# Substitutions in a nanobody against a VOC domain-containing protein

The target is a VOC domain-containing protein, and the sequence here may cover just one domain of it. The binding site spans helices, strands and loops, with both acidic and nonpolar side chains.

Target sequence: MKPPSAIMETALYTDDLDAAEAFYRDVFGLEVVRRLPGQFVFFRCGRQMLLIFDPQQSGRANPDNPIPRHGAVGQGHFCFYAKDKSEVDAWKARFETLGIPLEHYHRWPNDSYSVYIRDPAGNSVEVGEGKLWGFE

Starting nanobody (VHH): DVQLVESGGGLVQPGGSLRLSCAASESITSKKNIAWYRQGPGEQRELVAVIMSGGSLRYADSVKGRFTISRDNAKNMVYLLMSNLRPEDTAVYYCNRLNYLPWGQGTQVTVSS

Predicted complex (target, then binder):
């Protein structure tokens, strides 16, 4: 059996699903695939999914829902892929134009670049060049 | 139509104090992360302070020890108490849910000597 070739889903948590929905839809242009008010909002991102949950719901015992419970304390992190430095800088400029404060802009030792912001739940959102990990 | 409305800005001498207010409808409190931001002339918007829904507080390094964020859930208010103000604190100050769009009008703070 081969090792898995991809991560299909990334889960993050928020107490404020309406703000999270607006953020990922309006800042990043992600398509909402499914939502349930007060519980979750799910976005498509290429061949991957970004799943945003209210942890009070995803962690709550529910005898009518057989899916295992989950939730995390604190803030999560993930990174959107950027093709090259030019694309990272385009995102940086977009955040600046939108008035979203940059938390950090970083040059890694292999000369790849990342830019970091926070989502409405305080989760760390990076946009980084695939070069960081040797991706093309 | 829930909005956060900033007030309390004004002209202050260096070393002075000012309290900014952020008024919201009754839904501000238990599930919202509320932040104060500022944007000076020709500068990018900067996160100044955050009060997390769980009560944790965070501050930009440039304001630690001088600014205090607090909230009064009974009044649906969030405050920014600014002490020992400096000319570089001159900016339009915004109150918002953390990185939520769109932005409000803000309140101008001018520290002038």
């Amino acid at each position: 059996m081969k090792p898995p070739s991809a991560i299909m889903e990334t889960a993050l948590y928020t107490d404020d699903l309406d703000a999270a929905e607006a953020f990922y839809r309006d800042v990043f242009g992600l398509e909402v695939v499914r939502r349930l008010p007060g519980q979750f909002v799910f976005f498509r991102c290429g061949r991957q999914m970004l799943l945003i949950f209210d942890p009070q719901q995803s962690g709550r015992a529910n005898p009518d829902n057989p899916i295992p419970r989950h939730g995390a304390v604190g803030q999560g992190h993930f990174c959107f892929y950027a093709k090259d430095k030019s694309e990272v800088d385009a995102w940086k400029a977009r955040f600046e134009t939108l008035g979203i404060p940059l938390e950090h802009y970083h040059r890694w030792p292999n000369d790849s670049y990342s830019v970091y912001i926070r989502d409405p739940a305080g989760n760390s959102v990076e946009v980084g060049e695939g070069k960081l990990w040797g991706f093309e | 139509d829930v909005q956060l409305v900033e007030s309390g800005g004004g002209l202050v001498q260096p070393g002075g104090s000012l309290r900014l207010s952020c008024a919201a409808s009754e839904s501000i409190t238990s599930k919202k992360n509320i932040a104060w931001y500022r944007q000076g002339p020709g500068e990018q918007r900067e996160l100044v302070a955050v009060i997390m829904s769980g009560g944790s507080l965070r501050y930009a390094d440039s304001v630690k020890g001088r600014f205090t964020i607090s909230r009064d859930n009974a009044k649906n208010m969030v405050y920014l108490l600014m002490s020992n103000l400096r000319p570089e604190d001159t900016a339009v100050y915004y109150c918002n849910r953390l990185n939520y769009l769109p932005w409000g009008q803000g309140t101008q703070v001018t520290v002038s000597s």

Numbering runs sequentially along each chain and follows no antibody scheme. All structures and outcomes here reflect a computer model's picture of the interface, and none is an experimental measurement. Each trial makes one substitution in the template, the best design so far, and is compared with it.

## Trial 1: S53R

S53R, in CDR2, is predicted to be very harmful. The binder's Ser53 hydrogen-bonds to target Asp15, while the arginine variant has no reliable docked position. A positive charge seems a natural partner for aspartate, but arginine may be too long for this spot.

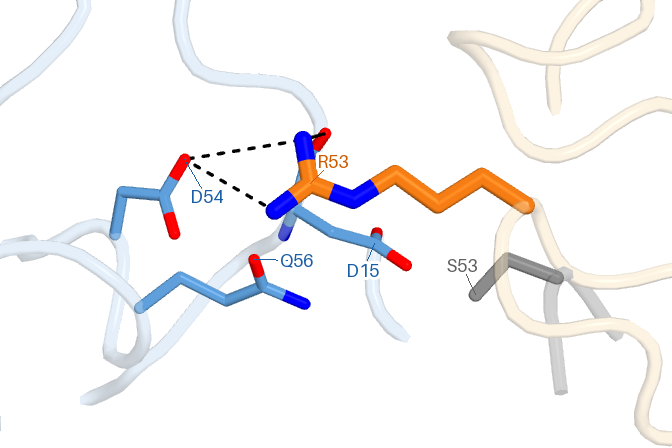
S53R near target Asp15, Asp54 and Gln56, with the old side chain gray, the new one orange and target residues blue. The close-ups each come from a single predicted structure, whose polar contacts are dashed; the text follows the consensus of the predictions, so the two can differ.

## Trial 2: K31Y

The predicted effect of K31Y, in CDR1, is strongly negative. The binder's Lys31 rests against target Asp15 and forms a salt bridge with Asp54. With tyrosine, the model cannot place the nanobody with confidence, plausibly because this acidic patch has lost its countercharge.

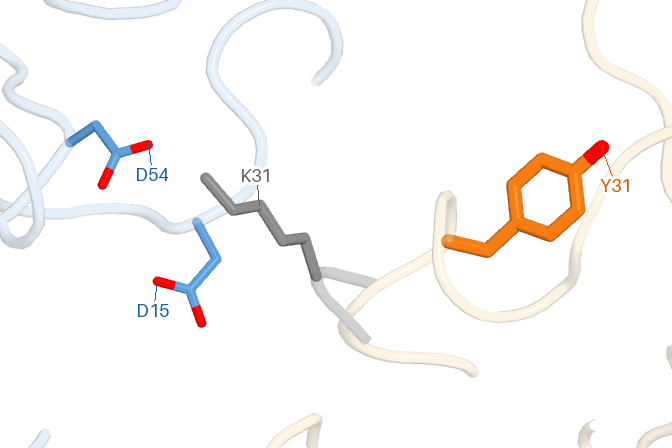
K31Y laid onto the earlier design's pose, with target Asp15 and Asp54.

## Trial 3: L98F

L98F, in CDR3, is computed to be favorable. The binder's leucine packs against target Pro120, and phenylalanine extends that contact to Arg118 and Gly122. A broad, flat ring probably covers this surface better. Binder Lys32 and Arg97 also gain salt bridges with target Asp18. The template now carries Phe98.

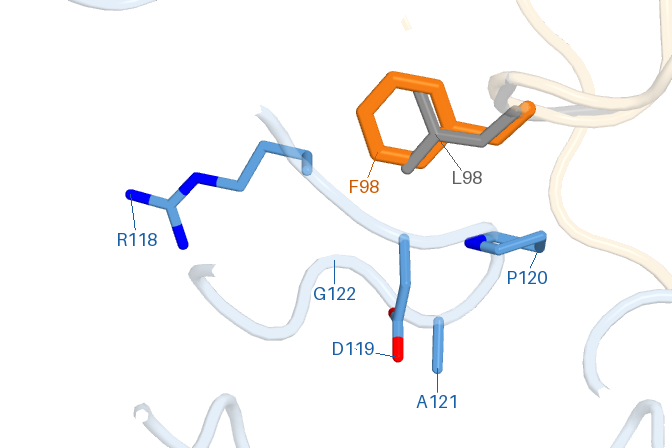
L98F beside the target stretch from Arg118 to Gly122.

## Trial 4: N99F

N99F, in CDR3, is predicted to be highly harmful. The binder's Asn99 hydrogen-bonds to the backbone of target Arg118, and the variant yields no trustworthy complex. Phenylalanine is bulkier and has no side-chain hydrogen-bonding group, and either difference could matter.

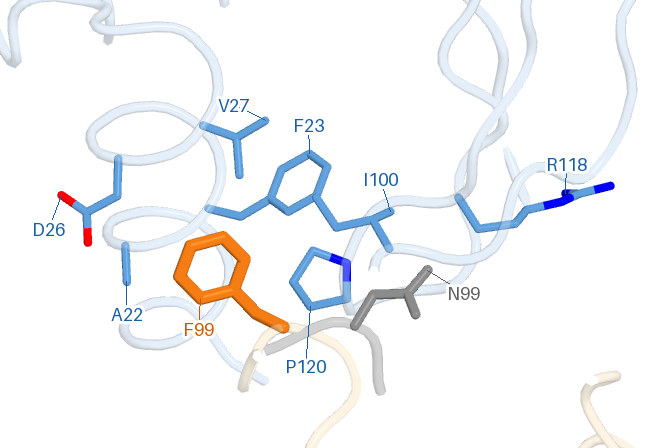
N99F with target residues including Phe23, Ile100, Arg118 and Pro120.

## Trial 5: L101Y

For L101Y, also in CDR3, the predicted effect is sharply negative. The binder's Leu101 makes a nonpolar contact with target Leu98, but with tyrosine the binding mode becomes uncertain. A larger ring with a polar tip may fit poorly where the two leucines meet.

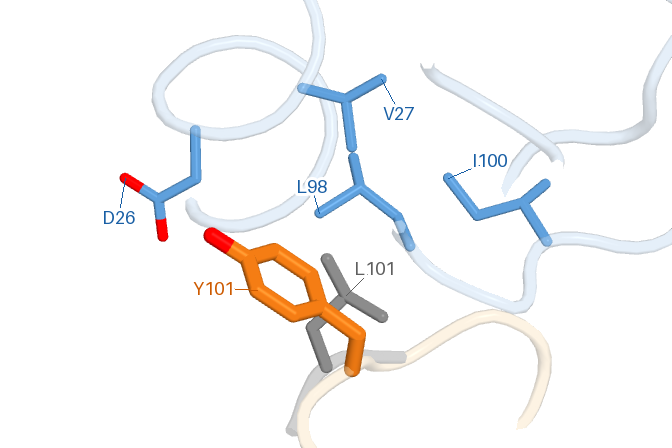
L101Y near target Asp26, Val27, Leu98 and Ile100.

## Trial 6: N99E

N99E is computed to be very unfavorable. The template's Asn99 bonds to the backbone of target Arg118, whereas the glutamate variant does not dock convincingly. Glutamate is longer, charged and unable to donate a side-chain hydrogen bond. Together with N99F, this suggests a need for a compact, neutral hydrogen-bonding group.

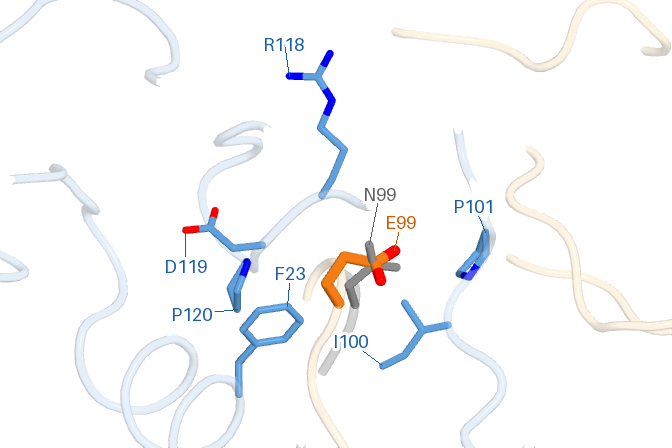
N99E with target residues including Ile100, Arg118, Asp119 and Pro120.

## Trial 7: R97G

R97G, in CDR3, is predicted to do substantial harm. The template's Arg97 forms salt bridges with target Asp16 and Asp18, and glycine leaves no dependable pose. Losing the charge is a likely cause, though glycine could also loosen the loop.

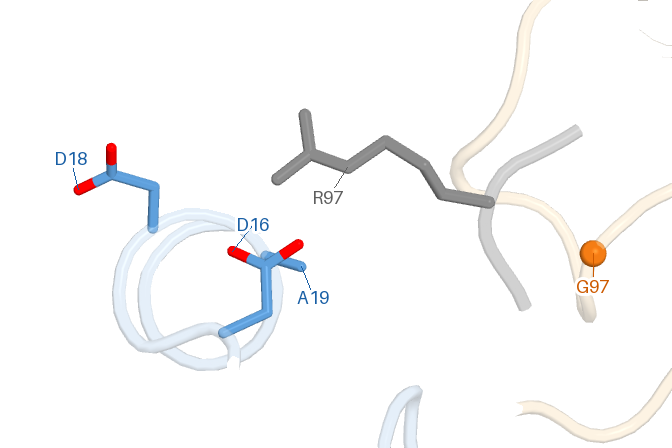
R97G beside target Asp16, Asp18 and Ala19.

## Trial 8: K31R

K31R is predicted to be helpful. In the current template, Lys31 only grazes target Asp15. Arginine packs against Asp15, hydrogen-bonds to its backbone and to Gln56, and forms salt bridges with Asp15 and Asp54. Its guanidinium group keeps the positive charge and can donate hydrogen bonds in several directions, which likely suits this cluster.

The gain comes even though binder Lys32 and Arg97 lose their salt bridges with target Asp18. Arg31 joins Phe98 in the template.

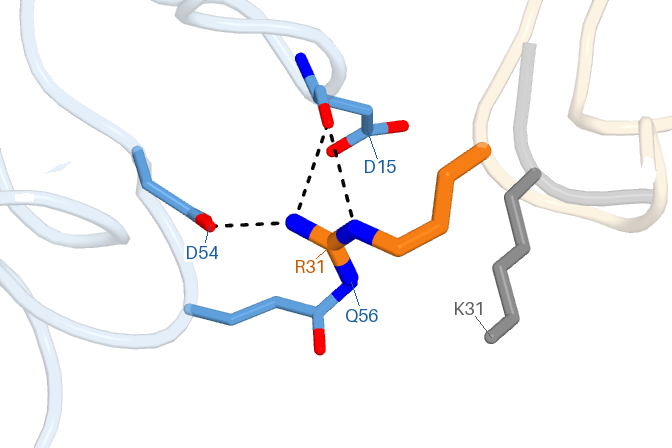
K31R among target Asp15, Asp54 and Gln56.

## Trial 9: K32Y

K32Y, in CDR1, has a large negative predicted effect. The template's Lys32 hardly reaches target Asp16, yet tyrosine leaves the model unsure where the nanobody sits. So faint a contact does not explain a loss this size.

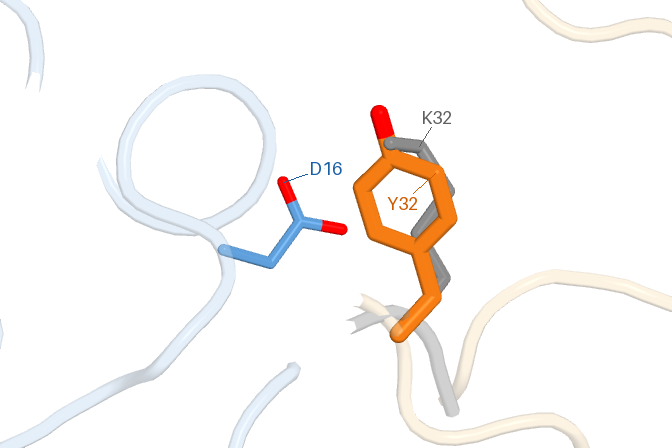
K32Y next to target Asp16.

## Trial 10: Y100L

The predicted effect of Y100L, in CDR3, is positive. The binder's tyrosine lies against target Ala19 and Ala22, while leucine keeps Ala19 and trades Ala22 for Phe23. Neighboring binder Asn99 also gains packing with target Ile100. A smaller, branched hydrocarbon seems to settle better against this nonpolar helix face. Leu100 is carried forward with Arg31 and Phe98.

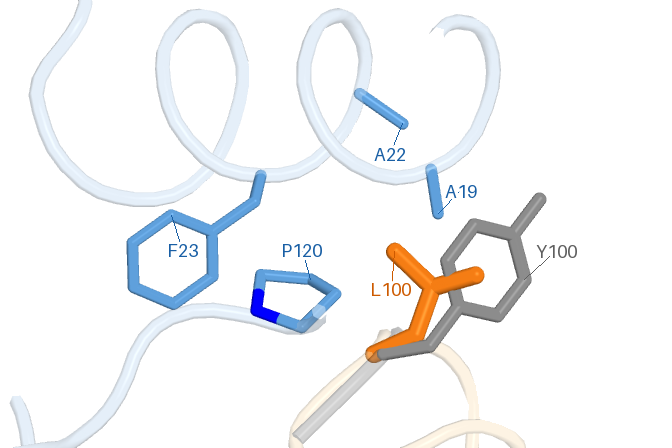
Y100L with target Ala19, Ala22, Phe23 and Pro120.

## Trial 11: R31F

R31F is computed to be strongly unfavorable. The template's Arg31 engages target Asp15, Asp54 and Gln56, but phenylalanine merely brushes Asp16. Binder Lys32 picks up packing on target Asp15, evidently too little to compensate. As with tyrosine, an uncharged ring appears ill suited to this acidic patch.

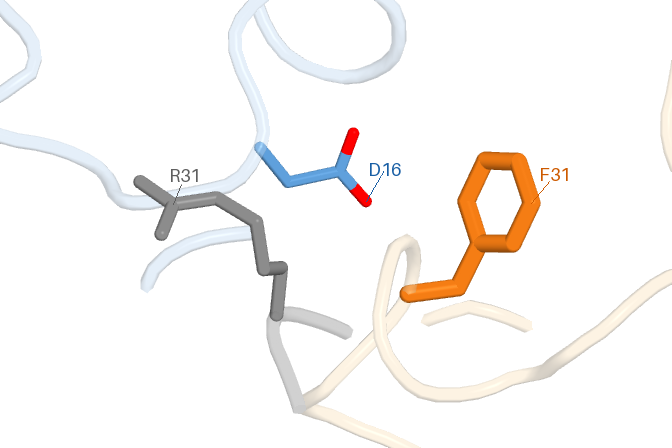
R31F near target Asp16, with the old binder laid onto the new pose.

## Trial 12: K32L

K32L is predicted to be harmful. Leucine packs against target Asp16, which the template's lysine scarcely contacts, so closer contact does not guarantee a better design. A hydrocarbon beside a carboxylate may be a poor trade, though the contacts alone do not establish the cause.

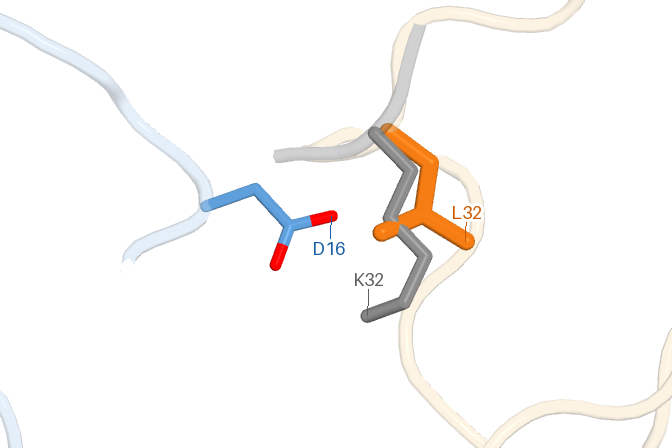
K32L next to target Asp16.

## Trial 13: R31H

With R31H, the predicted effect is heavily negative. Arginine's salt bridge to target Asp54 and its hydrogen bonds to Asp15 and Gln56 give way to a glancing contact with Asp15. Histidine is shorter and mostly uncharged at neutral pH. Taken together, the variants at binder position 31 point to a need for both reach and positive charge.

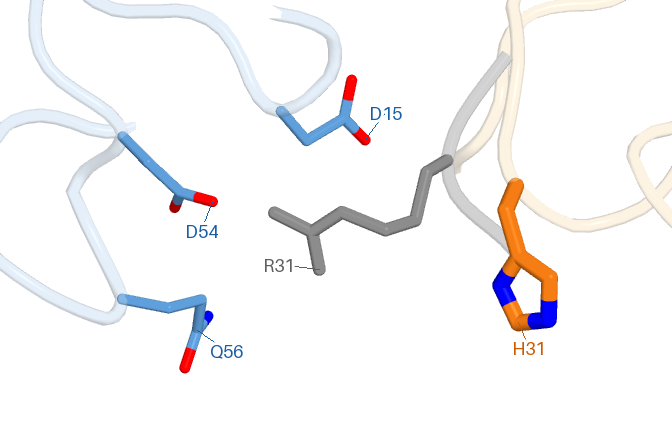
R31H among target Asp15, Asp54 and Gln56.

## Trial 14: L100N

L100N is computed to be unfavorable. The template's leucine packs against target Ala19 and Phe23. Asparagine keeps Ala19 and adds a hydrogen bond to its backbone, and binder Arg97 gains contact with Ala19 too, but Phe23 is lost. Since tyrosine also misses Phe23, that nonpolar contact may be leucine's advantage.

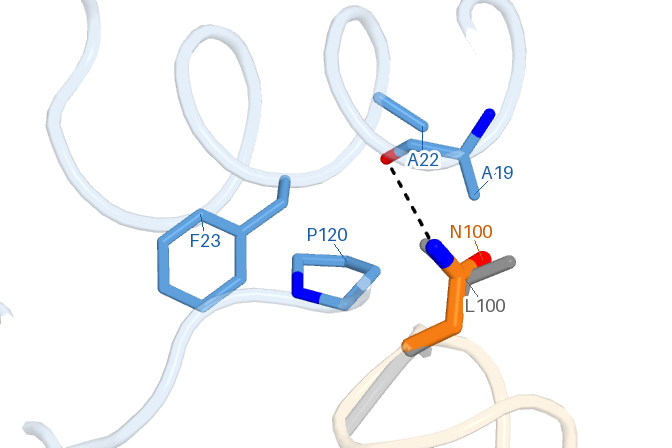
L100N with target Ala19, Ala22, Phe23 and Pro120.

## Trial 15: F98Y

F98Y is predicted to be harmless, with no clear gain either. Both rings pack against target Arg118, Pro120 and Gly122, suggesting that the aromatic surface matters and the hydroxyl adds little. The template keeps Phe98.

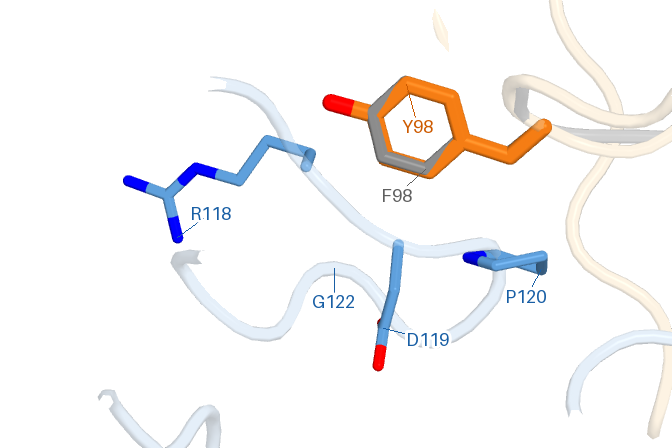
F98Y beside target Arg118, Asp119, Pro120 and Gly122.

## Trial 16: K32R

The predicted effect of K32R is negative. Lysine and arginine both make only marginal contact with target Asp16, and binder framework residue Arg45 loses its packing on target Gly99. Charge alone therefore cannot account for the preference for lysine, and the local contacts leave it unexplained.

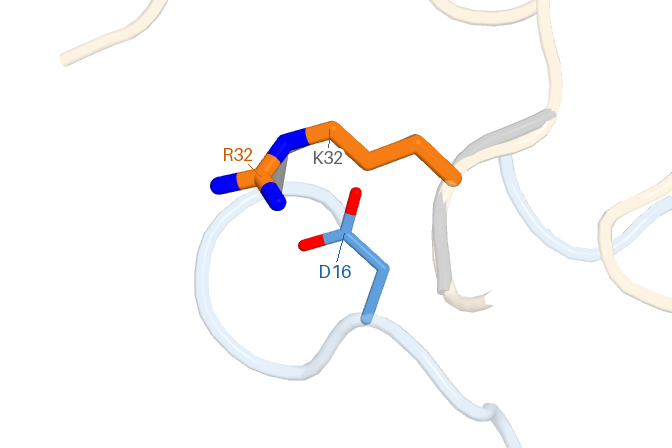
K32R next to target Asp16.

## Trial 17: R97M

R97M is predicted to be severely harmful. The template's Arg97 forms a salt bridge with target Asp16, whereas methionine only skims Pro120. Binder Lys32 takes up packing and a salt bridge with Asp16 without rescuing the design. Methionine retains much of arginine's length, so this result and R97G suggest that the charged end is what counts.

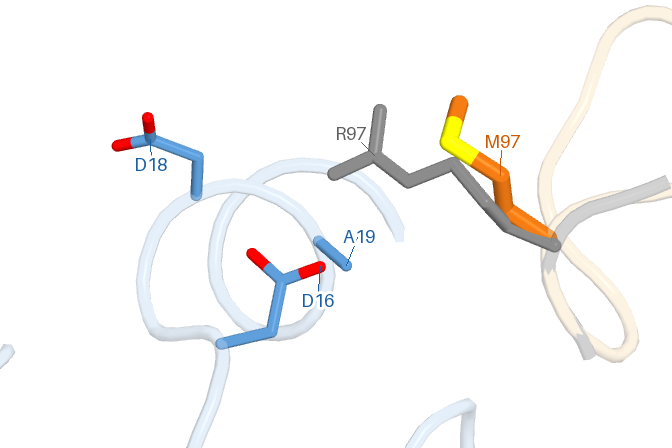
R97M beside target Asp16, Asp18 and Ala19.

## The resulting design

The best design combines K31R + L98F + Y100L. It is computed to be far more favorable than the start, and its interface is modelled with confidence.

Final sequence: DVQLVESGGGLVQPGGSLRLSCAASESITSRKNIAWYRQGPGEQRELVAVIMSGGSLRYADSVKGRFTISRDNAKNMVYLLMSNLRPEDTAVYYCNRFNLLPWGQGTQVTVSS

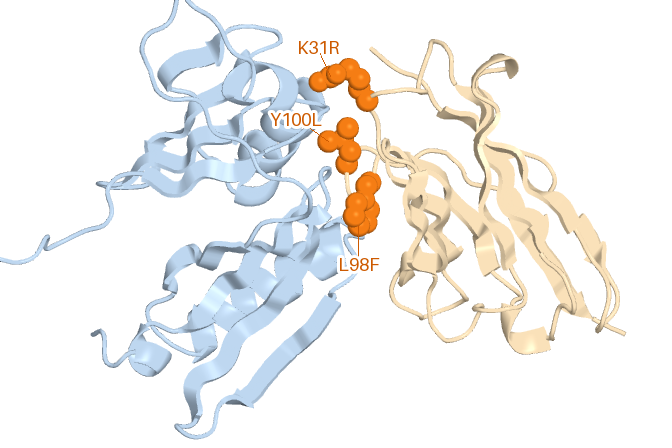
The whole final complex, with the target pale blue, the binder pale orange and the side chains that differ from the start as orange spheres.

## What this target wants from a binder

At the acidic patch, the predictions favor long, positively charged side chains in specific places. Binder Arg31 serves target Asp15, Asp54 and Gln56, and binder Arg97 pairs with Asp16. Lysine is the best residue tried at binder position 32, for unclear reasons.

Across the rest of CDR3, they favor an aromatic ring at 98, lying over target Arg118, Pro120 and Gly122, and leucines at 100 and 101. The first of those leucines meets target Ala19 and Phe23, and the second meets target Leu98. Small polar residues are preferred at binder positions 53 and 99, where serine bonds to target Asp15 and asparagine to the backbone of target Arg118.

Binder Asn33, Tyr37, Gln44, Arg45, Arg58 and Trp103 also contact the target, but their importance is untested here.

The predictions argue against neutral replacements at binder positions 31 and 97, larger residues at 53, 99 and 101, and tyrosine or asparagine in place of Leu100. They also discourage adding arginine simply because an aspartate is nearby: it is favorable at 31 but unfavorable at 32 and 53.